# A minibinder against bacterial dephospho-CoA kinase

Target, bacterial dephospho-CoA kinase: MDKASGQSKPLVIGLIGGIGSGKSLVGRLLGEMGGYLIEADKLGHEALRQPQIRQQLVQRWGQEILNPQGEIDRARLAEIVFSQPQERRALEAIVHPYITDRLHQELQQALANPTVRLVVIDAALLLEAGWHRVCDKIVFVDAPAELRQARTQQSRGWSAAQWQAREAAQWPVEEKRRFADALIVNAGDIAALRRQLQDLLAKWFATDGHENPLPPPTGGVL

Starting binder, 63 residues: MTPAEMRRYLKRRARELYLEAKAGDPDSPEIQREAFILRLLAIVFFGFDPDEATEADLDSDGW

Predicted complex (target, then binder):
Amino acid sequence: MDKASGQSKPLVIGLIGGIGSGKSLVGRLLGEMGGYLIEADKLGHEALRQPQIRQQLVQRWGQEILNPQGEIDRARLAEIVFSQPQERRALEAIVHPYITDRLHQELQQALANPTVRLVVIDAALLLEAGWHRVCDKIVFVDAPAELRQARTQQSRGWSAAQWQAREAAQWPVEEKRRFADALIVNAGDIAALRRQLQDLLAKWFATDGHENPLPPPTGGVL
Amino acid sequence: MTPAEMRRYLKRRARELYLEAKAGDPDSPEIQREAFILRLLAIVFFGFDPDEATEADLDSDGW
């Protein structure tokens, strides 16, 4: 059934979530379940290693942004661009199209492989960069507030009040949830998390065309 | 500036711009764009968004 299954409707999902949600863990679990995982932040991080990108940066900022090995000296470049908005915009104009093109290339490679039935895009700025537009579905990864607090407190010794202040300062979680077609709850039990993902995928592959025919649930349904 | 100090600066600065834009500033579309650019470039330099990073990631060595 490879031709009908592999060509008709591979599902492309995007992952979103807040600090401490376990979004990357969900991406890895989906990869283990046969998903083609696209890690956009890793594609972004490799941008400064690309010869064509280095050439453009040297043309703008000169050879002094290179280290003795001929690679971008990230410290020197950061000093130039983060203090001046126009330099930040100049660098963004070079690297943002590269990342978008690499994401599209990875997606095209996945879609050209007839054994790939699931593509997973994990990107911190999925919504903000507009990359969600290539996704059929958006999954919001949530974790209980106390679990997120414990992970942060264990790492840094923050009080609950300090954690809550930092959480409130993030882009609001409720605004991200409005873009989601489904919620996955990461309560720390990997087996339970895997079962949620299996059930969600089974539901979506059973529906016509990988589209949800119903409005997103407003609470408790999934 | 160390990589850790830069990551914490970028997290703070992008969040300040986001909150300013959300408060209804007449320049809010431009301010949101600047906040986005800071976060995108942080990902380019460090491989993750400092706004979503753990404290251990923020304090890690290197770029």

The site combines a hydrophobic surface around the target's L48, F82, L91 and L125 with charged residues such as R88, E128, R156 and K176. The binder's helix 2 supplies most of the starting contacts, with additions from helix 1, a short helix 3 and the loops. All structures and binding changes described here come from computation, not experiment.

Each mutant is built on and compared with the reference, the best design up to that point. Mutations always refer to the binder.

## Helices 1 and 2 and the loop beyond

The R8E variant of the binder is predicted to keep its affinity. Neither arginine nor glutamate at this helix 1 position makes a stable contact with the target, which probably explains why the charge reversal is tolerated. The starting design remains the reference.

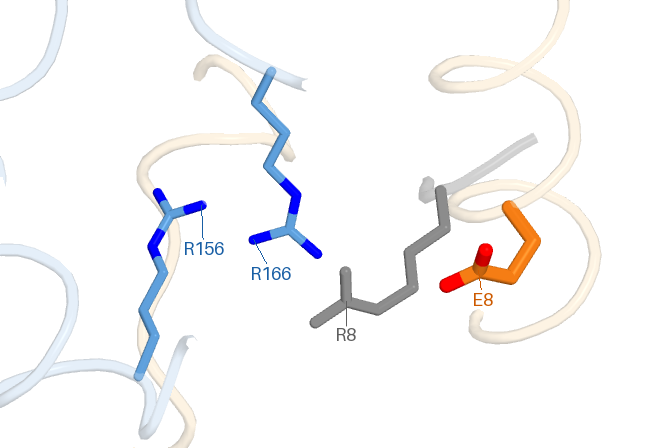
R8E near target R156 and R166, with the old side chain in gray, the new one in orange and target residues in blue. These views use one predicted model apiece and draw its polar contacts as dashes; the description keeps to bonds found in a majority of the models.

With I37M, the binder is expected to grip the target less well. In helix 2, I37 rests against target R88, R89 and E92. Methionine misses R89, and the binder's neighboring L38 loses target F82 and R88. The branched isoleucine may fit the nonpolar stems of these charged residues better than a flexible chain does, and it is retained.

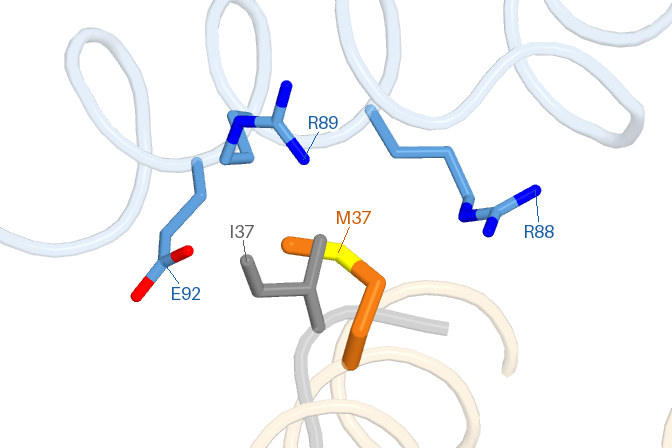
I37M with target R88, R89 and E92.

Following E52F, the complex shows essentially unchanged binding in the model. The loop glutamate forms salt bridges with target K23 and K176 and touches A124. Phenylalanine instead lies against G18 and I19, with a backbone hydrogen bond to R156. The new contacts may offset the lost ion pairs, but the mutation is not adopted.

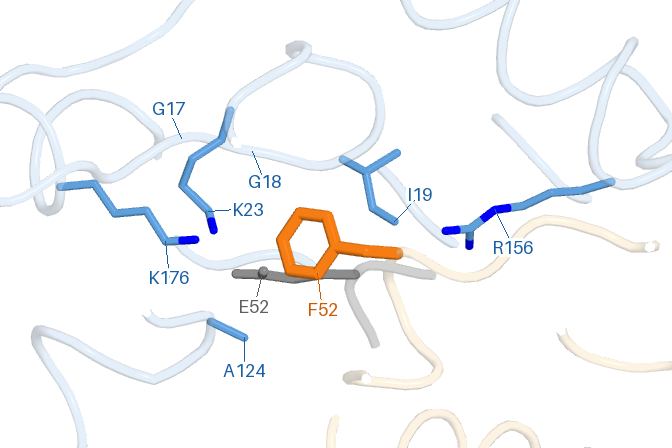
E52F with target G18, I19, K23, A124, R156 and K176.

The A53L/A56G variant loses predicted affinity and is set aside. Loop residue A53 only grazes target I19, and leucine only grazes W158 and R166. In helix 3, glycine gives up alanine's faint contact with S155, while the binder's E52 parts from target K23 and A124. Glycine may loosen the short helix, although the two mutations cannot be separated.

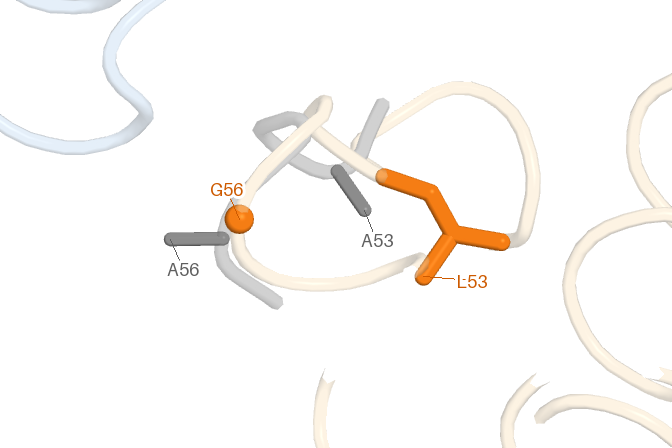
A53L and A56G, with the old binder overlaid on the new pose and no target residue close enough to draw.

With K11E and I43P, the modelled grip is weaker. The first mutation removes a positive charge in helix 1 from the vicinity of target R166, which should be helpful in principle. The second keeps contact with target D41 but loses L125. Proline also lacks the amide hydrogen that helical bonding needs, so it is the likelier cause, though neither mutation is tested alone. Both are dropped.

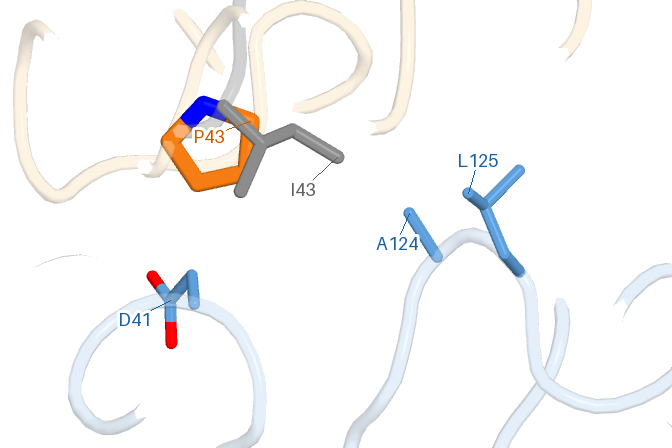
I43P with target D41, A124 and L125.

## Helix 2 and the charged rim

Following Q32K, the complex shows improved predicted binding. Neither glutamine nor lysine at this helix 2 position contacts the target steadily, and the binder's E52 loses its salt bridge to target K23, so the contacts do not explain the gain. The Q32K mutant becomes the reference.

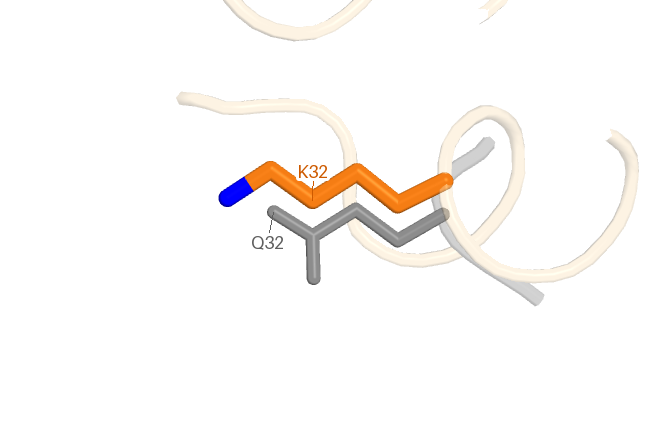
Q32K, with no target residue close enough to draw.

The R33Q variant is computed to keep its affinity. In helix 2, R33 pairs with target E92 but also lies near the positively charged R89, whereas glutamine merely brushes E92. Removing an attraction and a repulsion together may leave little net effect. The reference is unchanged.

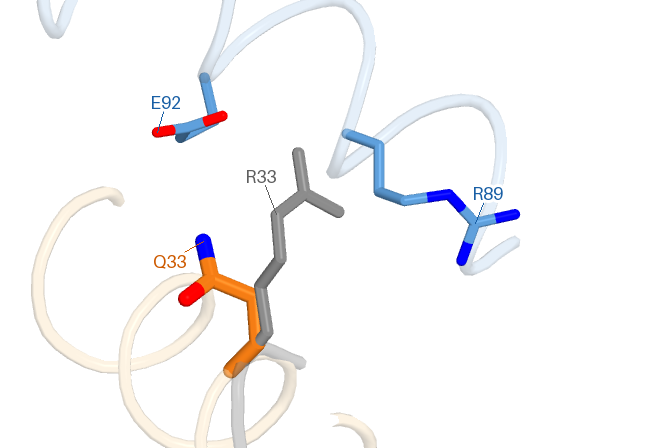
R33Q with target R89 and E92.

With R39E and E55L, the binder is predicted to grip the target far worse. R39 in helix 2 forms a salt bridge with target E128, despite the nearby K176. Glutamate keeps the contact with L125 but loses the bridge and brings a like charge toward E128. In helix 3, leucine trades E55's salt bridge to target R156 for packing and a backbone hydrogen bond at S155. The binder also moves on the target. The lost ion pairs are a plausible cause, with their shares unknown, and neither mutation is kept.

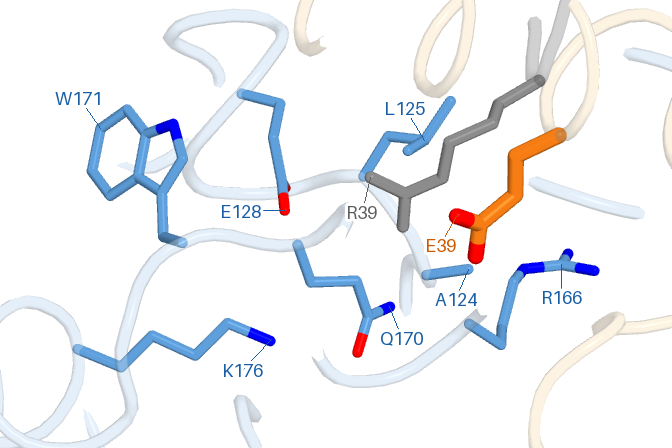
R39E with target A124, L125, E128 and K176.

Following E52K, modelled binding is impaired. Lysine loses the glutamate's salt bridge with target K176 and its contact with A124, and settles against R156 with a backbone hydrogen bond. Since neutral phenylalanine is tolerated here, the cost probably comes from placing a positive charge among basic target residues, more than from removing the acid. E52 stays.

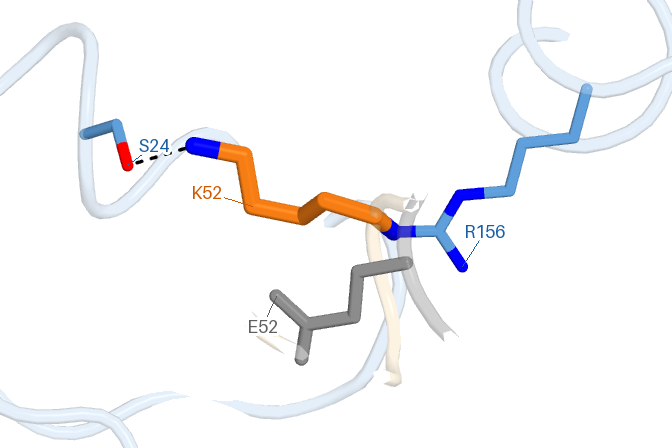
E52K with target S24 and R156, the old binder overlaid on the new pose.

The R33N/L41F variant suffers a large loss of predicted affinity and is discarded. Asparagine gives up the salt bridge to target E92 and only skims R89. In helix 2, L41 sits among target F82, R88, L91 and E92. The larger ring reaches A78 and V81 but leaves L91 and E92, and the binder's L38 and F45 both lose target F82. Because R33Q is tolerated, crowding at position 41 is the more likely explanation, although it is not isolated.

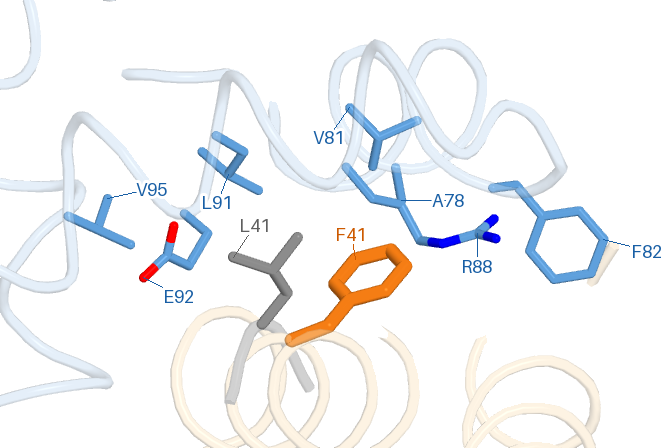
L41F with target A78, V81, F82, R88, L91 and E92.

With R33E and W63F, the expected grip weakens. Glutamate loses the salt bridge to target E92 and makes only marginal contact with R89. At the binder's C terminus, tryptophan covers target R74, A75 and A78, while the smaller phenylalanine misses A78. Either the reduced coverage or an acid near E92 could be responsible, and neither mutation is carried forward.

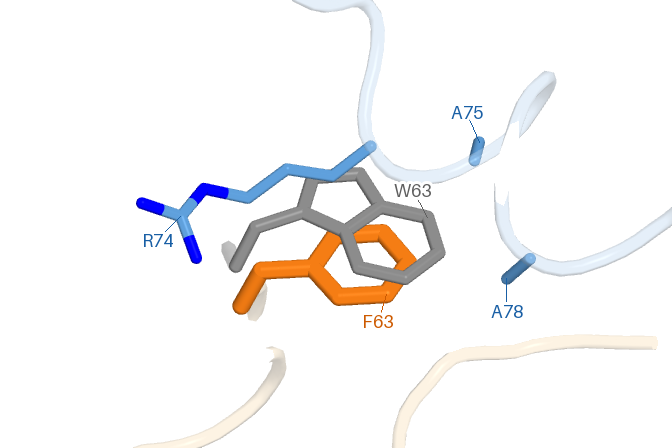
W63F with target R74, A75 and A78.

## The surfaces around target F82 and H96

Following M6Q and A53V, the complex shows greatly improved binding in the prediction. In helix 1, M6 lies against target F82, whereas glutamine sits on A75 and hydrogen bonds to E79. The binder's L10 likewise moves from F82 to target A75, A78 and E79. In the loop, valine lightly touches R156, where alanine has no stable contact. The reseating of helix 1 suggests a role for the glutamine, whose amide can donate a hydrogen bond to an acid, but neither mutation is tested alone. Both join Q32K in the new reference.

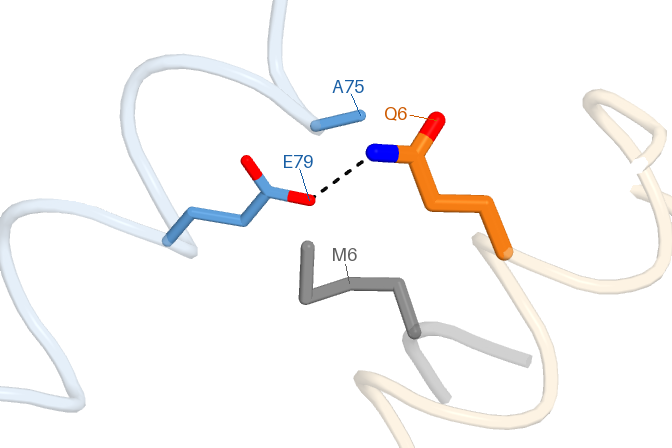
M6Q with target A75 and E79, the old binder overlaid on the new pose.

The F36E variant is predicted to lose much of its affinity. In helix 2, F36 spans target H96, L125, E128 and A129, but glutamate contacts only E128, a residue of like charge. The binder changes position, and its Q6 loses the hydrogen bond to target E79. This patch appears to need a broad nonpolar side chain, and F36 is retained.

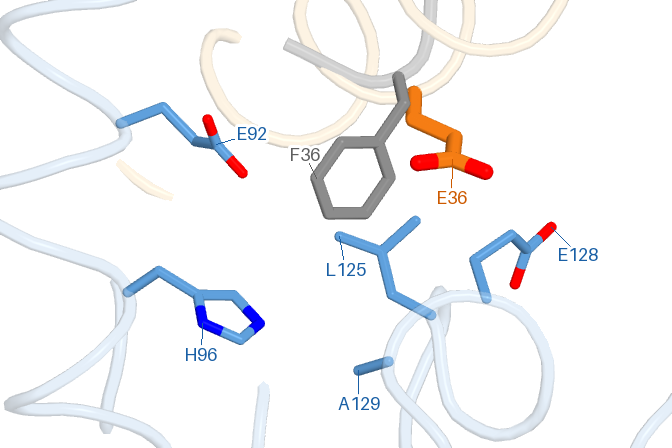
F36E with target H96, L125, E128 and A129.

With L17D and F46Q, the binder has a poorer computed grip. In the reference, L17 in helix 1 and F46 in helix 2 both rest on target F82. Aspartate hardly reaches that ring, and glutamine makes only a glancing contact with target H45. The binder's P26 and K32 also lose the contacts they now make with target W171. Polar side chains probably cover F82 poorly, though the effect of each is unresolved. The pair is not kept.

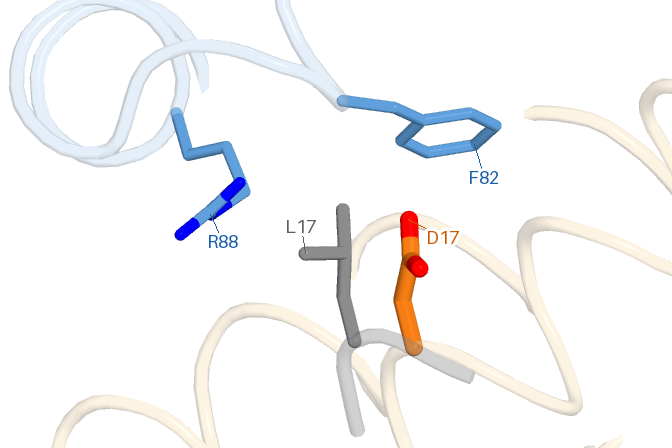
L17D with target F82 and R88.

Following A14L and L40V, predicted binding is severely impaired. A14 in helix 1 touches target F82, yet the larger leucine finds no stable contact. In helix 2, valine loses L40's contacts with target H96 and L125 and meets E92 instead. The binder shifts, breaking the hydrogen bond from its Q6 to target E79. Too much bulk at position 14, too little reach at 40, or both could account for this. The reference stands.

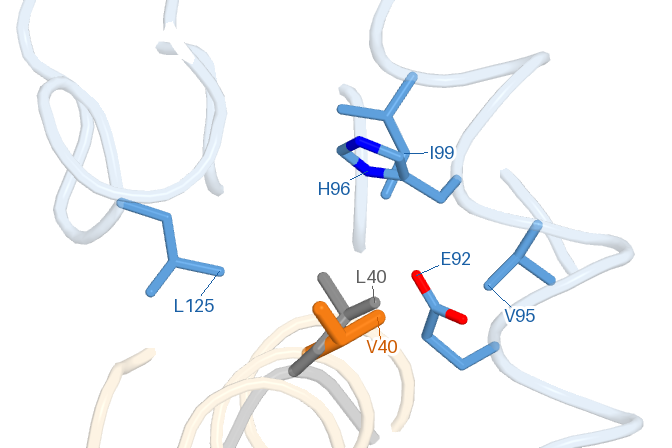
L40V with target E92, V95, H96, I99 and L125.

The F46M variant loses a great deal of modelled affinity and is dropped. Methionine fails to keep phenylalanine's contact with target F82. The binder reorients, with its M1, Q6 and Y9 moving onto F82 and L10 leaving target A75 and A78. Neither methionine nor glutamine preserves the contact at position 46, which suggests that the aromatic ring matters. The contacts do not show why this mutant fares worse than L17D/F46Q.

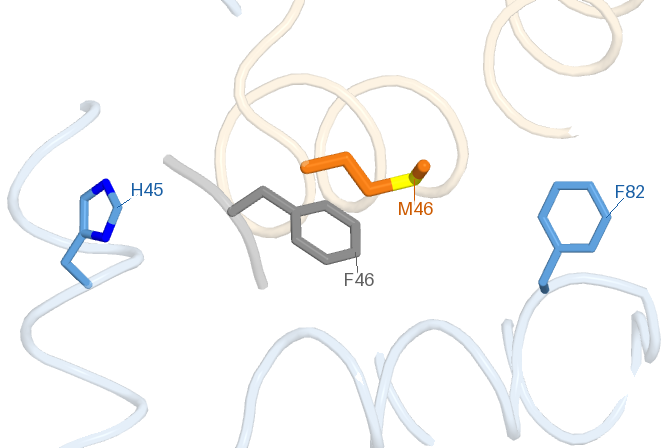
F46M with target H45 and F82.

## The binder's loops

With E52R, the binder is predicted to hold the target far less well. In the current reference, E52 touches target I19 and engages R156 through a salt bridge and a backbone hydrogen bond. Arginine loses these and only brushes S24, and the binder is displaced. As with lysine, a positive charge seems ill suited to this basic region, so E52 is retained.

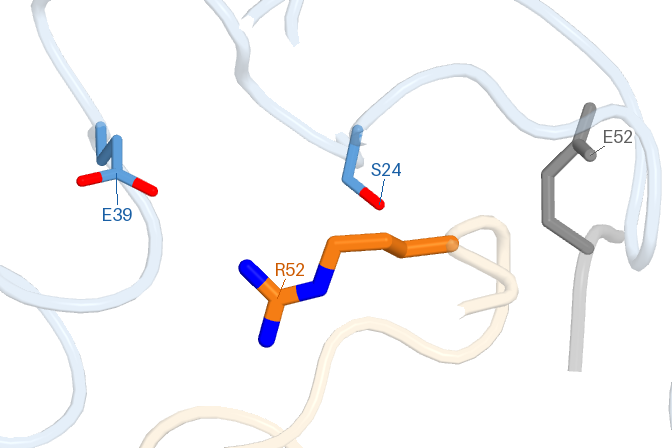
E52R with target S24 and E39, the old binder overlaid on the new pose.

Following P26L and P50A, computed binding is about the same. Leucine exchanges P26's contact with target W171 for a slight one with A169, and alanine loses P50's faint contact with R166. Elsewhere, the binder's A35 and R39 lose target W171 and A124, respectively, while its K22 gains A169 and I43 gains L125. These changes may balance out, and the mutations are not adopted.

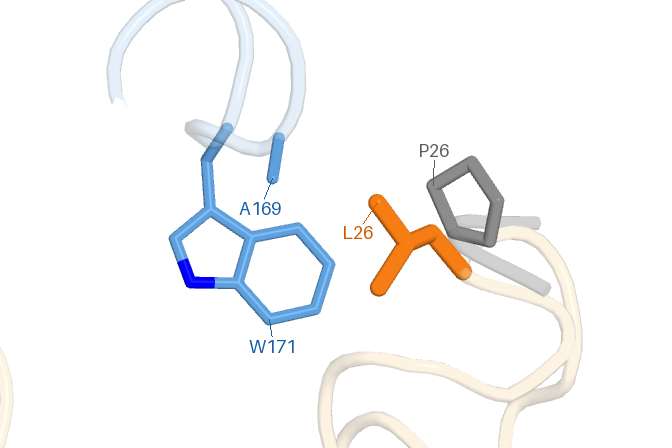
P26L with target A169 and W171.

## What the target favors

The best design carries M6Q, Q32K and A53V. It is predicted to bind far better than the starting design, and its interface is modelled with confidence.

Final binder: MTPAEQRRYLKRRARELYLEAKAGDPDSPEIKREAFILRLLAIVFFGFDPDEVTEADLDSDGW

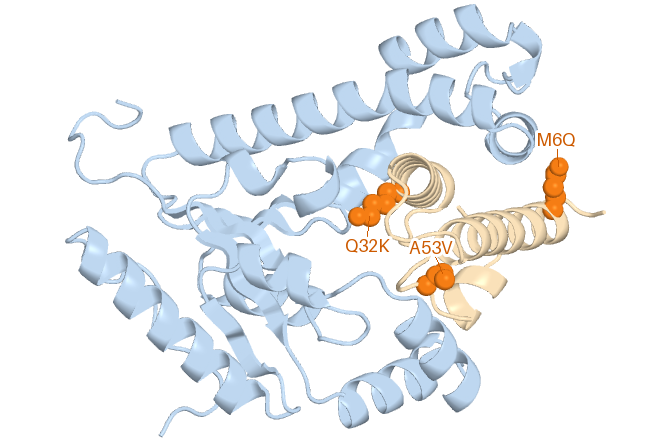
The final complex, with the target in pale blue, the binder in pale orange and the side chains that differ from the start as orange spheres.

The predictions favor a closely fitted hydrophobic face on helix 2. Single mutations support phenylalanine at 36 against target H96 and L125, isoleucine at 37 against R88, R89 and E92, and phenylalanine at 46 against F82. Paired mutations suggest, less directly, keeping L40, L41 and I43, along with A14, L17 and W63. The binder's V44 and F45 contact the hydrophobic surface around target L48 and form backbone hydrogen bonds to R74, but neither is varied.

Around this core, the models favor R39 opposite target E128, E55 beside R156, and Q6 bonded to E79 together with V53, all on evidence from paired mutations. Lysine is preferred to glutamine at 32, for no evident contact reason. Position 52 accepts glutamate or, in the starting design, phenylalanine, while R8E, R33Q and P26L/P50A make little predicted difference.

The predictions argue against a positive charge at 52, an acid at 36, and methionine at 37 or 46. More tentatively, they disfavor extra bulk at 14 or 41, a shorter side chain at 40, polar residues against target F82, and proline at 43 or glycine at 56 within the binder's helices.